The target is an addiction module antitoxin of the RelB/DinJ family, from Bacillota.

Target sequence: MASLEIQIDDTVLAEAKKVLHSLGLDVEMAVNIYLRRIALEKGLPMPMAVVSPKWTENDSDEGMKETDNDAKSRSRANNKITAEMIDEVWQAFLRYTRGLGEINPLSTEVSIKTGMNRGSAFIYLTVLTNLVKGEPNTRVVKYKDLVHLMDKIRSELGESQYQNALRSLEASVPYWREKISGTFADKVENYCRDHSNE

Starting binder: NSSYSRGFREALLMLYELIMLLEGGDMSDEDVARYIARLLEIMKEENIDIDSEEMKEAMAEAIELLKERAKRKAAQ

Backbone model:
């Protein structure tokens, strides 16, 4: 265990602590996260997101007023979980596979970056881990997103991992049929049938 | 670091799953009814505190999607 002692402007430190506290972090956590990312990514990482209006609950003019909330509401009504959100889920999953994070903190990062519900992000990441392991799922995601993620697995992780994911889907069908939806399970079963002739 | 009970967390995840499946059109009417019945049963058995802000927000979103679904069906 190493320690680090640095000189920091008192005003800057106080403001940074306020922002980090609103994100559920302290300075030590933030520094360790940042340094770990530098070491693993071999460069300065993407900016840590400091914008999370939903969990701060302090947007007296912005979060309570109609400007940002109205725009988010209209966007939510039409595209609640968007392709951009799923792309960020995929990037977080890649970091997980490289040992660069754990599912719960990665779910929080996706939520901060995209506005996706943290619980939804957790579900998507959990399903992805079972897919690449070839293991059955008890959690469920939108069928359209599932197909999109299967395409990502095949194109970016390769044919062997895609075959694991197909086995995972097949193993998941009985549980999904019984506990979730026969309609959803039928879609997945048809997907697997259509792609098993390779 | 507040932790939800195991039953509360399961109910919340099921709500998020319902929202996703309703958005995706991935369930028949019968499947929706069975899923909601299961969810309500879990909430009663676990004495889930529906006054939590996160639970209320998820329930409100699910209810809106169910209203939209009903309106689309009535228009067919």
């Amino acid at each position: 265990m190493a320690s680090l002692e640095i000189q920091i402007d008192d005003t800057v430190l106080a403001e940074a602590k306020k922002v980090l506290h609103s994100l559920g972090l302290d300075v030590e956590m933030a520094v360790n996260i940042y340094l770990r990312r530098i070491a693993l990514e071999k460069g300065l990482p993407m900016p840590m997101a400091v914008v999370s209006p939903k969990w701060t609950e302090n947007d007296s003019d912005e979060g309570m007023k109609e400007t940002d909330n109205d725009a988010k509401s209209r966007s939510r009504a039409n595209n609640k979980i968007t392709a951009e959100m799923i792309d960020e889920v995929w990037q977080a999953f890649l970091r997980y596979t490289r040992g660069l994070g754990e599912i719960n903190p990665l779910s929080t990062e996706v939520s901060i970056k995209t506005g996706m519900n943290r619980g939804s992000a957790f579900i998507y990441l959990t399903v992805l881990t079972n897919l690449v392991k070839g293991e059955p799922n008890t959690r469920v995601v939108k069928y359209k997103d599932l197909v999109h993620l299967m395409d990502k697995i095949r194109s970016e992780l390769g044919e062997s991992q895609y075959q694991n994911a197909l086995r995972s889907l097949e193993a998941s069908v009985p549980y999904w049929r019984e506990k979730i939806s026969g309609t959803f399970a039928d879609k997945v079963e048809n997907y697997c049938r259509d792609h098993s002739n390779e | 670091n507040s932790s939800y009970s195991r039953g509360f967390r399961e109910a919340l995840l099921m709500l998020y799953e319902l929202i996703m499946l309703l958005e995706g059109g991935d369930m028949s009417d019968e499947d929706v009814a069975r899923y909601i019945a299961r969810l309500l049963e879990i909430m009663k058995e676990e004495n889930i505190d529906i006054d939590s802000e996160e639970m209320k927000e998820a329930m409100a979103e699910a209810i809106e999607l169910l209203k939209e679904r009903a309106k689309r069906k009535a228009a067919q």

All structures and changes in binding described here are computed predictions, not measurements.

## Round 1: L21M and D26N

The mutations are L21->M/D26->N. Binder L21, in helix 1, rests against target V140 and F184. D26, in the following loop, forms a salt bridge with target K187 and contacts Y143, S181 and F184.

Predicted affinity is lower, so the starting design remains the current lead. The binder shifts, and M21 trades target F184 for V141 and I180. N26 loses target Y143 and keeps only a hydrogen bond to K187. The missing charge is a plausible cost, though either mutation could be responsible.

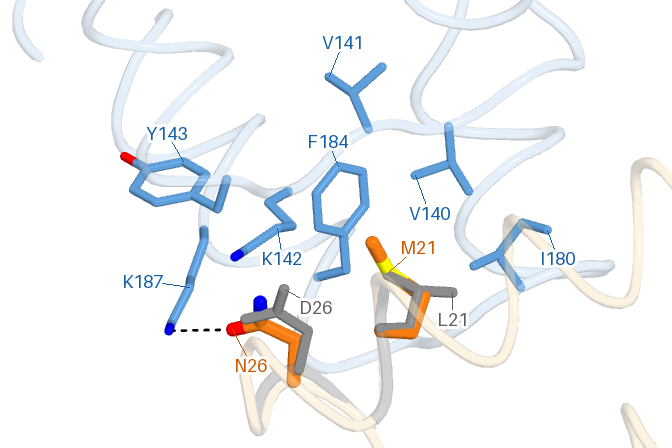
D26->N/L21->M near target V140, F184 and K187, with old side chains gray, new ones orange and target residues blue. In every panel, a dashed line is a polar contact in that particular model; some don't hold up in repeat predictions, and the text doesn't count them.

## Round 2: D26L and S28T

D26->L/S28->T changes the same aspartate and a loop serine that grazes target S181 and T183.

The variant scores below the current lead. The binder moves, and T28 has no lasting contact. L26 lies against target Y143, F184 and K187, but hydrophobic contact probably cannot replace the salt bridge and the hydrogen bond to Y143.

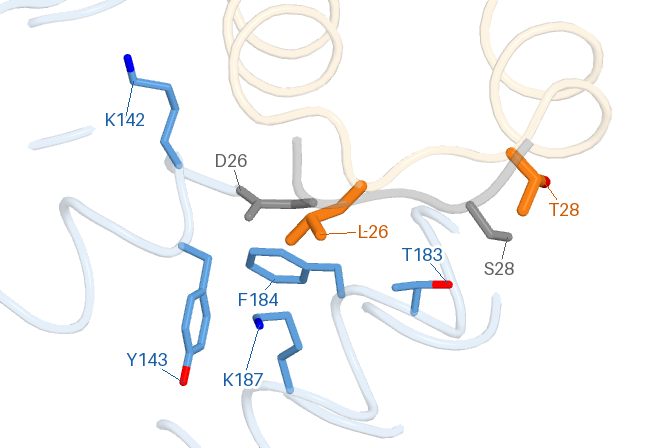
D26->L/S28->T beside target Y143, T183, F184 and K187.

## Round 3: E23T, R38K and L65I

Next comes E23->T/R38->K/L65->I. Binder E23 pairs with target K142 and touches K80, while R38, in helix 2, hydrogen-bonds to the backbone of target K179. L65, in helix 3, makes no consistent contact.

The predicted loss is large, and no reliable binding arrangement emerges. Threonine cannot form the salt bridge and lysine has fewer hydrogen-bond donors than arginine, so both are suspects.

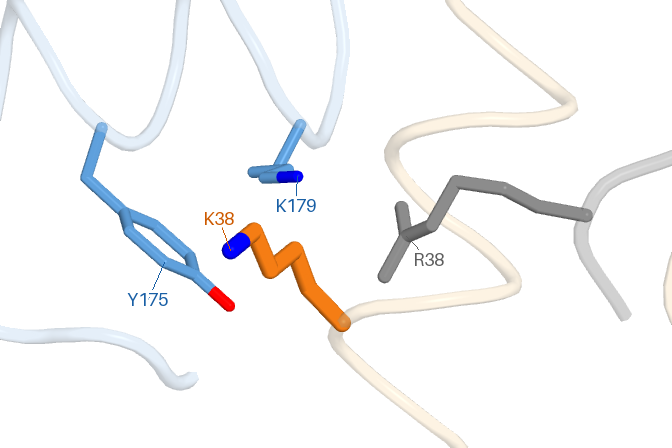
R38->K near target Y175 and K179, overlaid on the earlier pose.

## Round 4: Y16H and D26W

In Y16->H/D26->W, the helix 1 tyrosine that leans on target N117 and G119 changes along with the aspartate paired with target K187.

This is expected to be a much weaker binder, and its placement is uncertain. Tryptophan may be too bulky for the loop site, besides lacking the charge. The histidine's share is unknown.

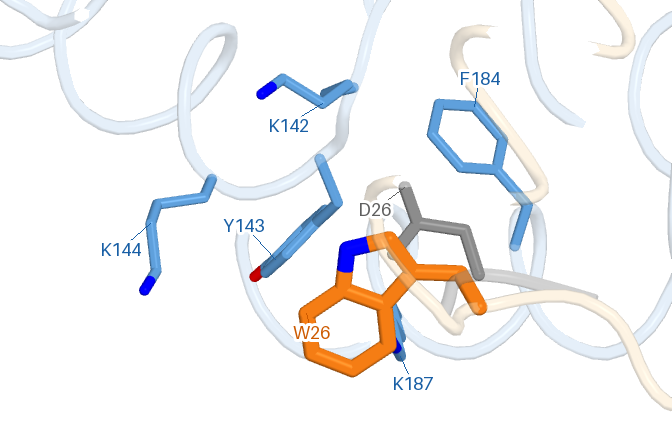
D26->W near target Y143, F184 and K187, overlaid on the earlier pose.

## Round 5: L13Y, E17R and L65I

The mutations are L13->Y/E17->R/L65->I. Binder L13 nestles against target F122, I123 and R139. E17 forms a salt bridge with that arginine and a hydrogen bond to the target's V140 backbone. L65 has no regular partner.

The variant comes out far behind in the prediction, with no trustworthy pose. A likely cause is binder R17, which would put a positive charge beside target R139.

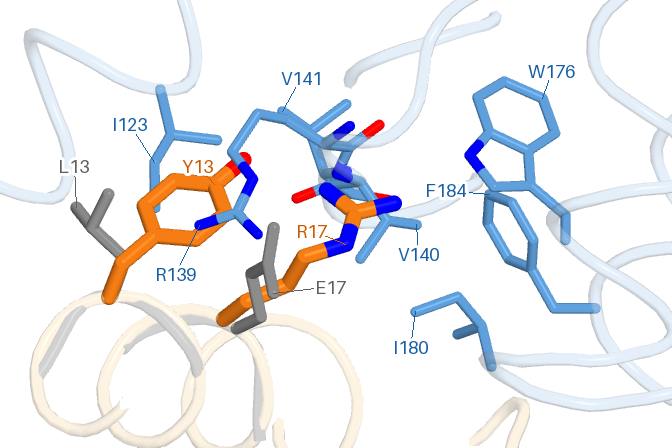
E17->R/L13->Y near target I123, R139 and V140, overlaid on the earlier pose.

## Round 6: E10Q, L13Y and Y16E

E10->Q/L13->Y/Y16->E alters one face of helix 1. Binder E10 pairs with target R139, L13 touches target F122, I123 and R139, and Y16 covers target N117 and G119.

Predicted affinity is about unchanged, and the current lead stays. Q10 still hydrogen-bonds to target R139, Y13 keeps the leucine's partners and adds G119, and E16 retains only G119. Tyrosine can apparently fit at 13, which strengthens the suspicion of E17->R in round 5.

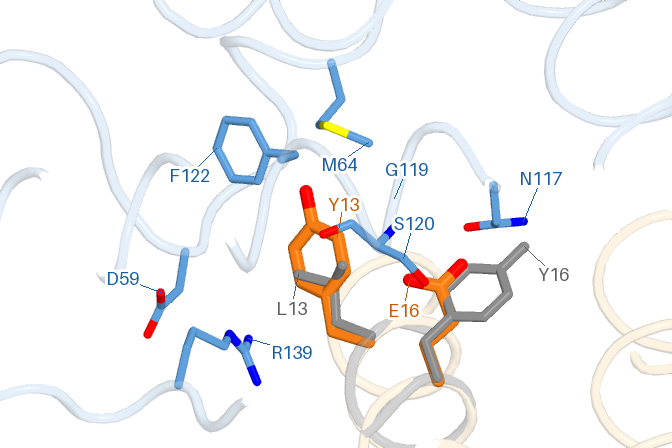
L13->Y/Y16->E beside target N117, G119, F122 and R139.

## Round 7: Y16F, M20A and M27K

This round tries Y16->F/M20->A/M27->K. Binder Y16 lies on target N117 and G119, M20 reaches target I81, I123 and Y124, and loop residue M27 touches target S181.

Predicted affinity is much lower, and the complex has no dependable structure. Alanine at 20 probably leaves a hydrophobic patch uncovered, although the other mutations may contribute.

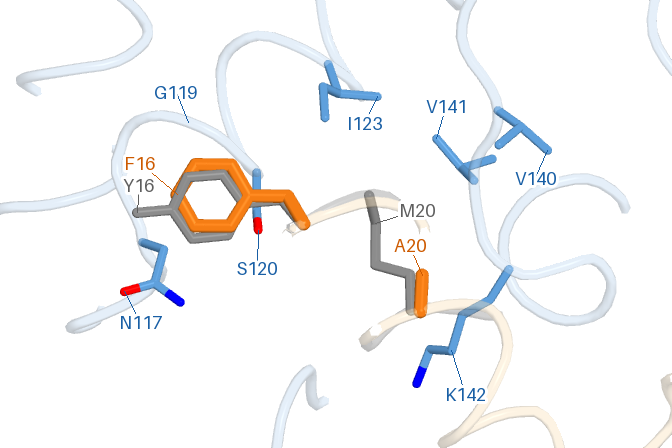
Y16->F/M20->A near target N117, G119 and I123, overlaid on the earlier pose.

## Round 8: E53P and E61R

Both mutations in E53->P/E61->R lie in helix 3. Binder E53 has no persistent target contact, and E61 only brushes target R76 and N117.

The result is a predicted gain, and this design becomes the current lead, carrying both mutations forward. The binder shifts, R61 meets target N79, and binder M20 adds target S120. P53 stays off the interface, but proline near the start of a helix may steady it. These small contact changes do not settle which mutation helps.

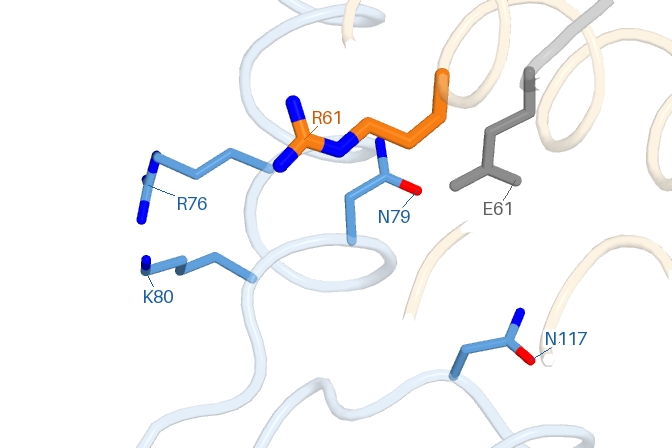
E61->R near target R76, N79 and N117.

## Round 9: S28Q and E54T

S28->Q/E54->T changes two peripheral residues. Binder S28 skims target S181 and T183, and E54, in helix 3, skims target R118.

The variant scores far below the current lead. Q28 only grazes target T183, T54 touches target R74, and binder K67 picks up target L23. The contacts do not explain so large a drop.

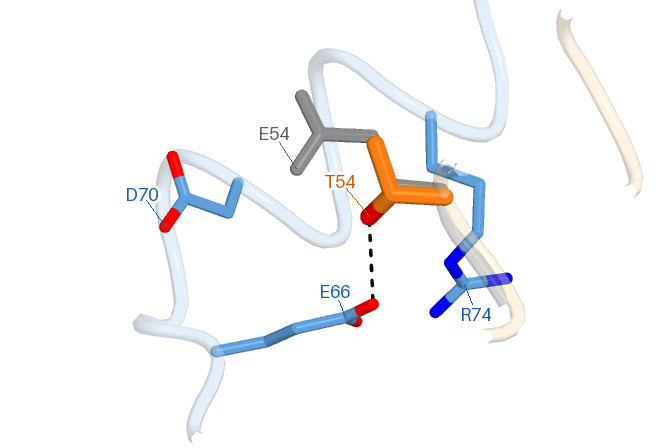
E54->T near target E66, D70 and R74.

## Round 10: S3E, E17D and M20I

The mutations are S3->E/E17->D/M20->I. Binder S3, near the N-terminus, is off the interface. E17 binds target R139 and V140, and M20 contacts target I81, S120, I123 and Y124.

The prediction is essentially level, so none is kept. In a shifted pose, D17 preserves the salt bridge and backbone hydrogen bond, while I20 exchanges target I81 for V141 and K142. Binder E3 sits near the like-charged target E66, which might offset a benefit elsewhere.

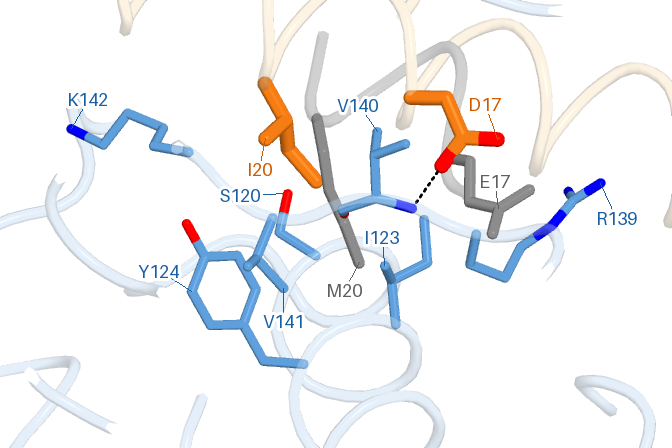
M20->I/E17->D among target I123, Y124, R139, V140 and V141.

## Round 11: L13M and D26Y

L13->M/D26->Y replaces the leucine against target G119, F122, I123 and R139, and the aspartate held by target Y143 and K187.

A large predicted loss follows, with no credible docking. As with tryptophan, an uncharged aromatic ring at 26 seems a poor substitute for a small carboxylate, but M13 cannot be cleared.

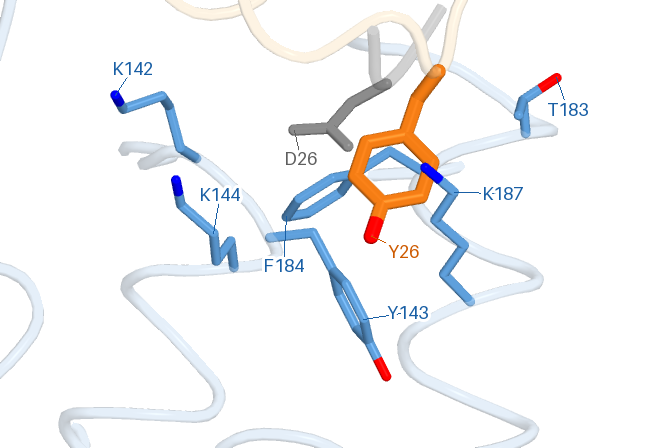
D26->Y near target Y143, F184 and K187, overlaid on the earlier pose.

## Round 12: E10Y and S28L

In E10->Y/S28->L, the binder gives up a glutamate paired with target R139 and a serine at the edge of target S181 and T183.

This design is expected to be a far weaker binder, and its pose is unresolved. Glutamine was tolerated at 10, so lost charge alone seems an incomplete explanation. Added bulk at either position may matter.

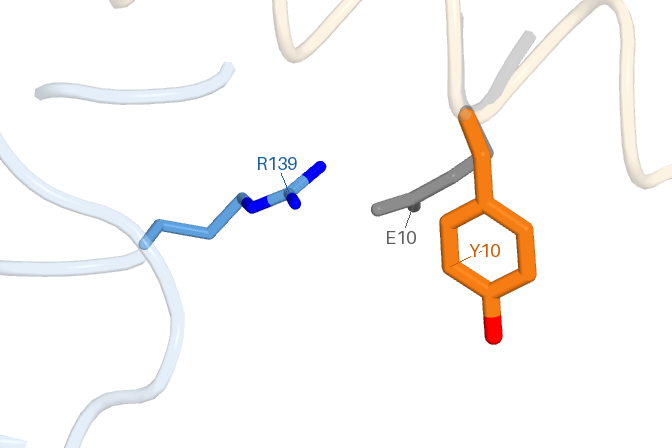
E10->Y beside target R139, overlaid on the earlier pose.

## Round 13: E10D, Y16R and L21A

The mutations are E10->D/Y16->R/L21->A. Binder E10 pairs with target R139, Y16 touches target G119 and now hydrogen-bonds to N117, and L21 covers target V140 and F184.

The variant falls far behind in the prediction and finds no convincing placement. Aspartate may be too short, arginine may be repelled by nearby positive charges, and alanine offers little hydrophobic surface. These effects cannot be separated.

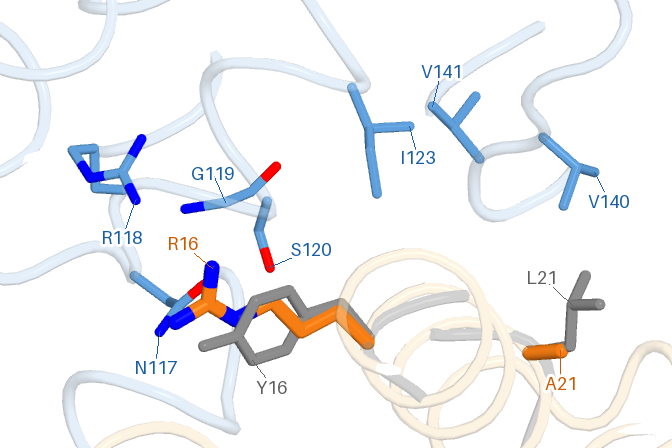
Y16->R/L21->A near target N117, R118 and V140, overlaid on the earlier pose.

## Round 14: Y16D, M20I and I36T

Next is Y16->D/M20->I/I36->T. Binder Y16 contacts target N117 and G119, and M20 contacts target I81, S120, I123 and Y124. I36, in helix 2, has no stable target partner.

Predicted affinity is higher, and all three mutations pass into the new current lead. D16 keeps the tyrosine's partners and adds a salt bridge to target R76. I20 again reaches target V141 and K142, while T36 stays off the interface. As the binder shifts, its E23 and S28 gain hydrogen bonds to target I81 and T183, respectively. The salt bridge is an attractive explanation, since I20 brought no net gain in round 10, but no variant isolates it.

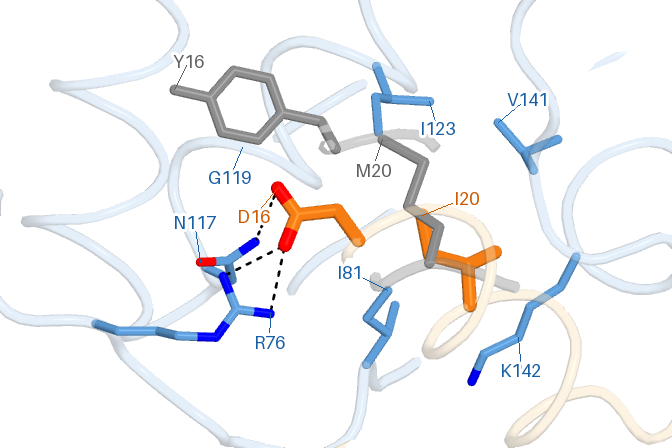
M20->I/Y16->D near target R76, N117, I123 and V141.

## Round 15: L21A and E57N

L21->A/E57->N shortens the leucine on target V140 and F184 and replaces a helix 3 glutamate that hydrogen-bonds to the backbone of target R76.

The variant scores below the current lead. A21 no longer reaches the target, and N57 touches target R76 without the hydrogen bond. The binder loop also loses hydrogen bonds to target S181 and T183, suggesting that L21 may help seat it.

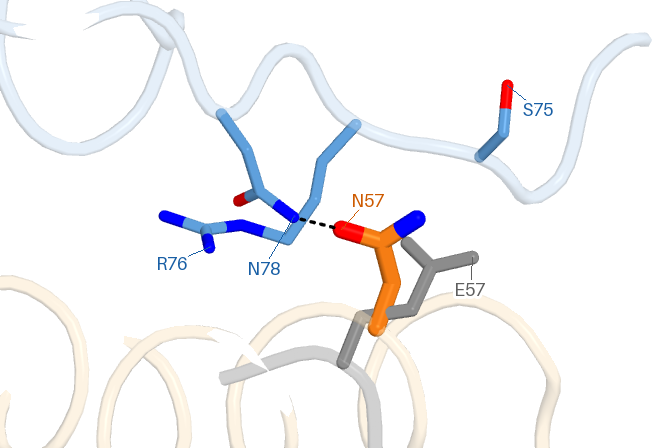
E57->N beside target S75, R76 and N78.

## Round 16: R9M, E17I and L21I

The mutations are R9->M/E17->I/L21->I, all in helix 1. Binder R9 has slight contact with target M64, E17 binds target R139 and V140, and L21 rests on target V140 and F184.

Predicted affinity is far lower, with no well-defined complex. Isoleucine at 17 cannot make the polar contacts that glutamate and aspartate both provide, which is the likeliest problem. Different branching at 21 could add to it.

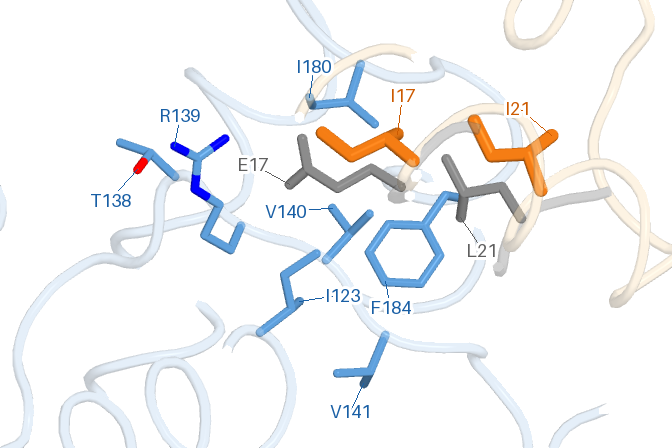
E17->I/L21->I near target R139, V140 and F184, overlaid on the earlier pose.

## Round 17: D16N, E57R and A58L

D16->N/E57->R/A58->L changes the binder residues around target R76. D16 forms a salt bridge with it, E57 hydrogen-bonds to its backbone, and A58 sits against it.

This is expected to be a weaker binder, and the current lead stands. N16 turns to target S120, R57 moves to target S75 and A77, and L58 only brushes target N78 and N117. None retains R76, which probably accounts for the loss.

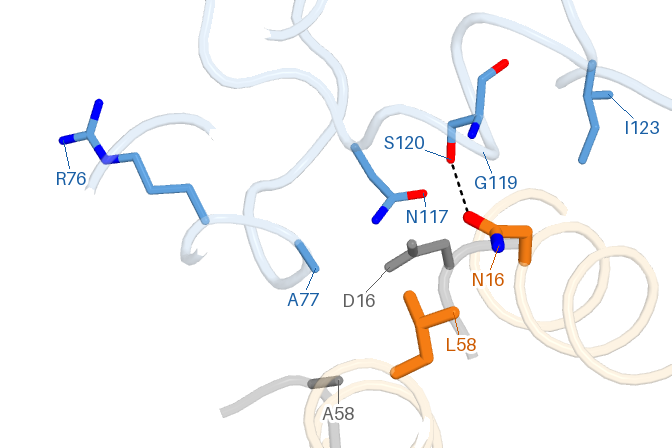
D16->N/A58->L near target R76, N117 and S120.

## What this target wants

The best design comes from round 14. It carries Y16->D/M20->I/I36->T/E53->P/E61->R and scores far above the start, with a confidently predicted interface.

Final binder: NSSYSRGFREALLMLDELIILLEGGDMSDEDVARYTARLLEIMKEENIDIDSPEMKEAMARAIELLKERAKRKAAQ

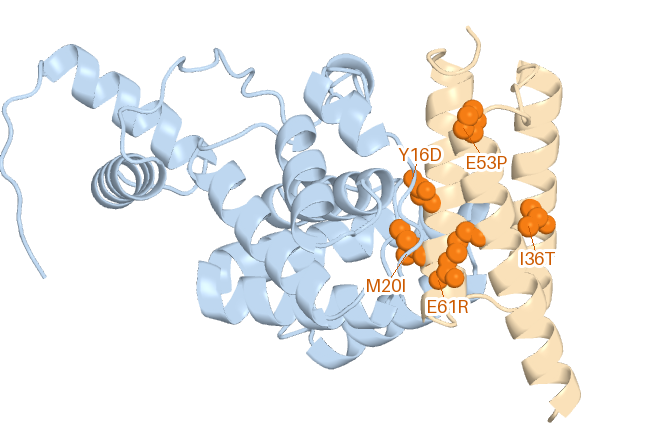
The final complex, with the target pale blue, the binder pale orange and side chains that differ from the start as orange spheres.

The predictions favor acidic binder residues facing the target's positive charges: D16 at R76, glutamate or aspartate at 17 against R139, E23 at K142, and D26 at K187. Binder position 10 also meets target R139, and glutamine appears acceptable there in place of glutamate.

Hydrophobic contact comes mainly from helix 1. The predictions favor leucine or tyrosine at 13 against target F122 and I123, isoleucine or methionine at 20 against target I123 and Y124, and leucine at 21 against target V140 and F184.

Around this core, binder S28, D31, Y35 and R38 hold the target stretch from K179 to T183, although D31 and Y35 are never varied. In helix 3, E57 and A58 meet target R76, and R61 now rests on target N78.

Because mutations always come in groups, the warnings are inferences. The predictions argue against replacing D26, especially with an aromatic residue, removing the acid at 17, shrinking 20 or 21 to alanine, enlarging S28, or placing positive charges at 16 or 57 near target R76.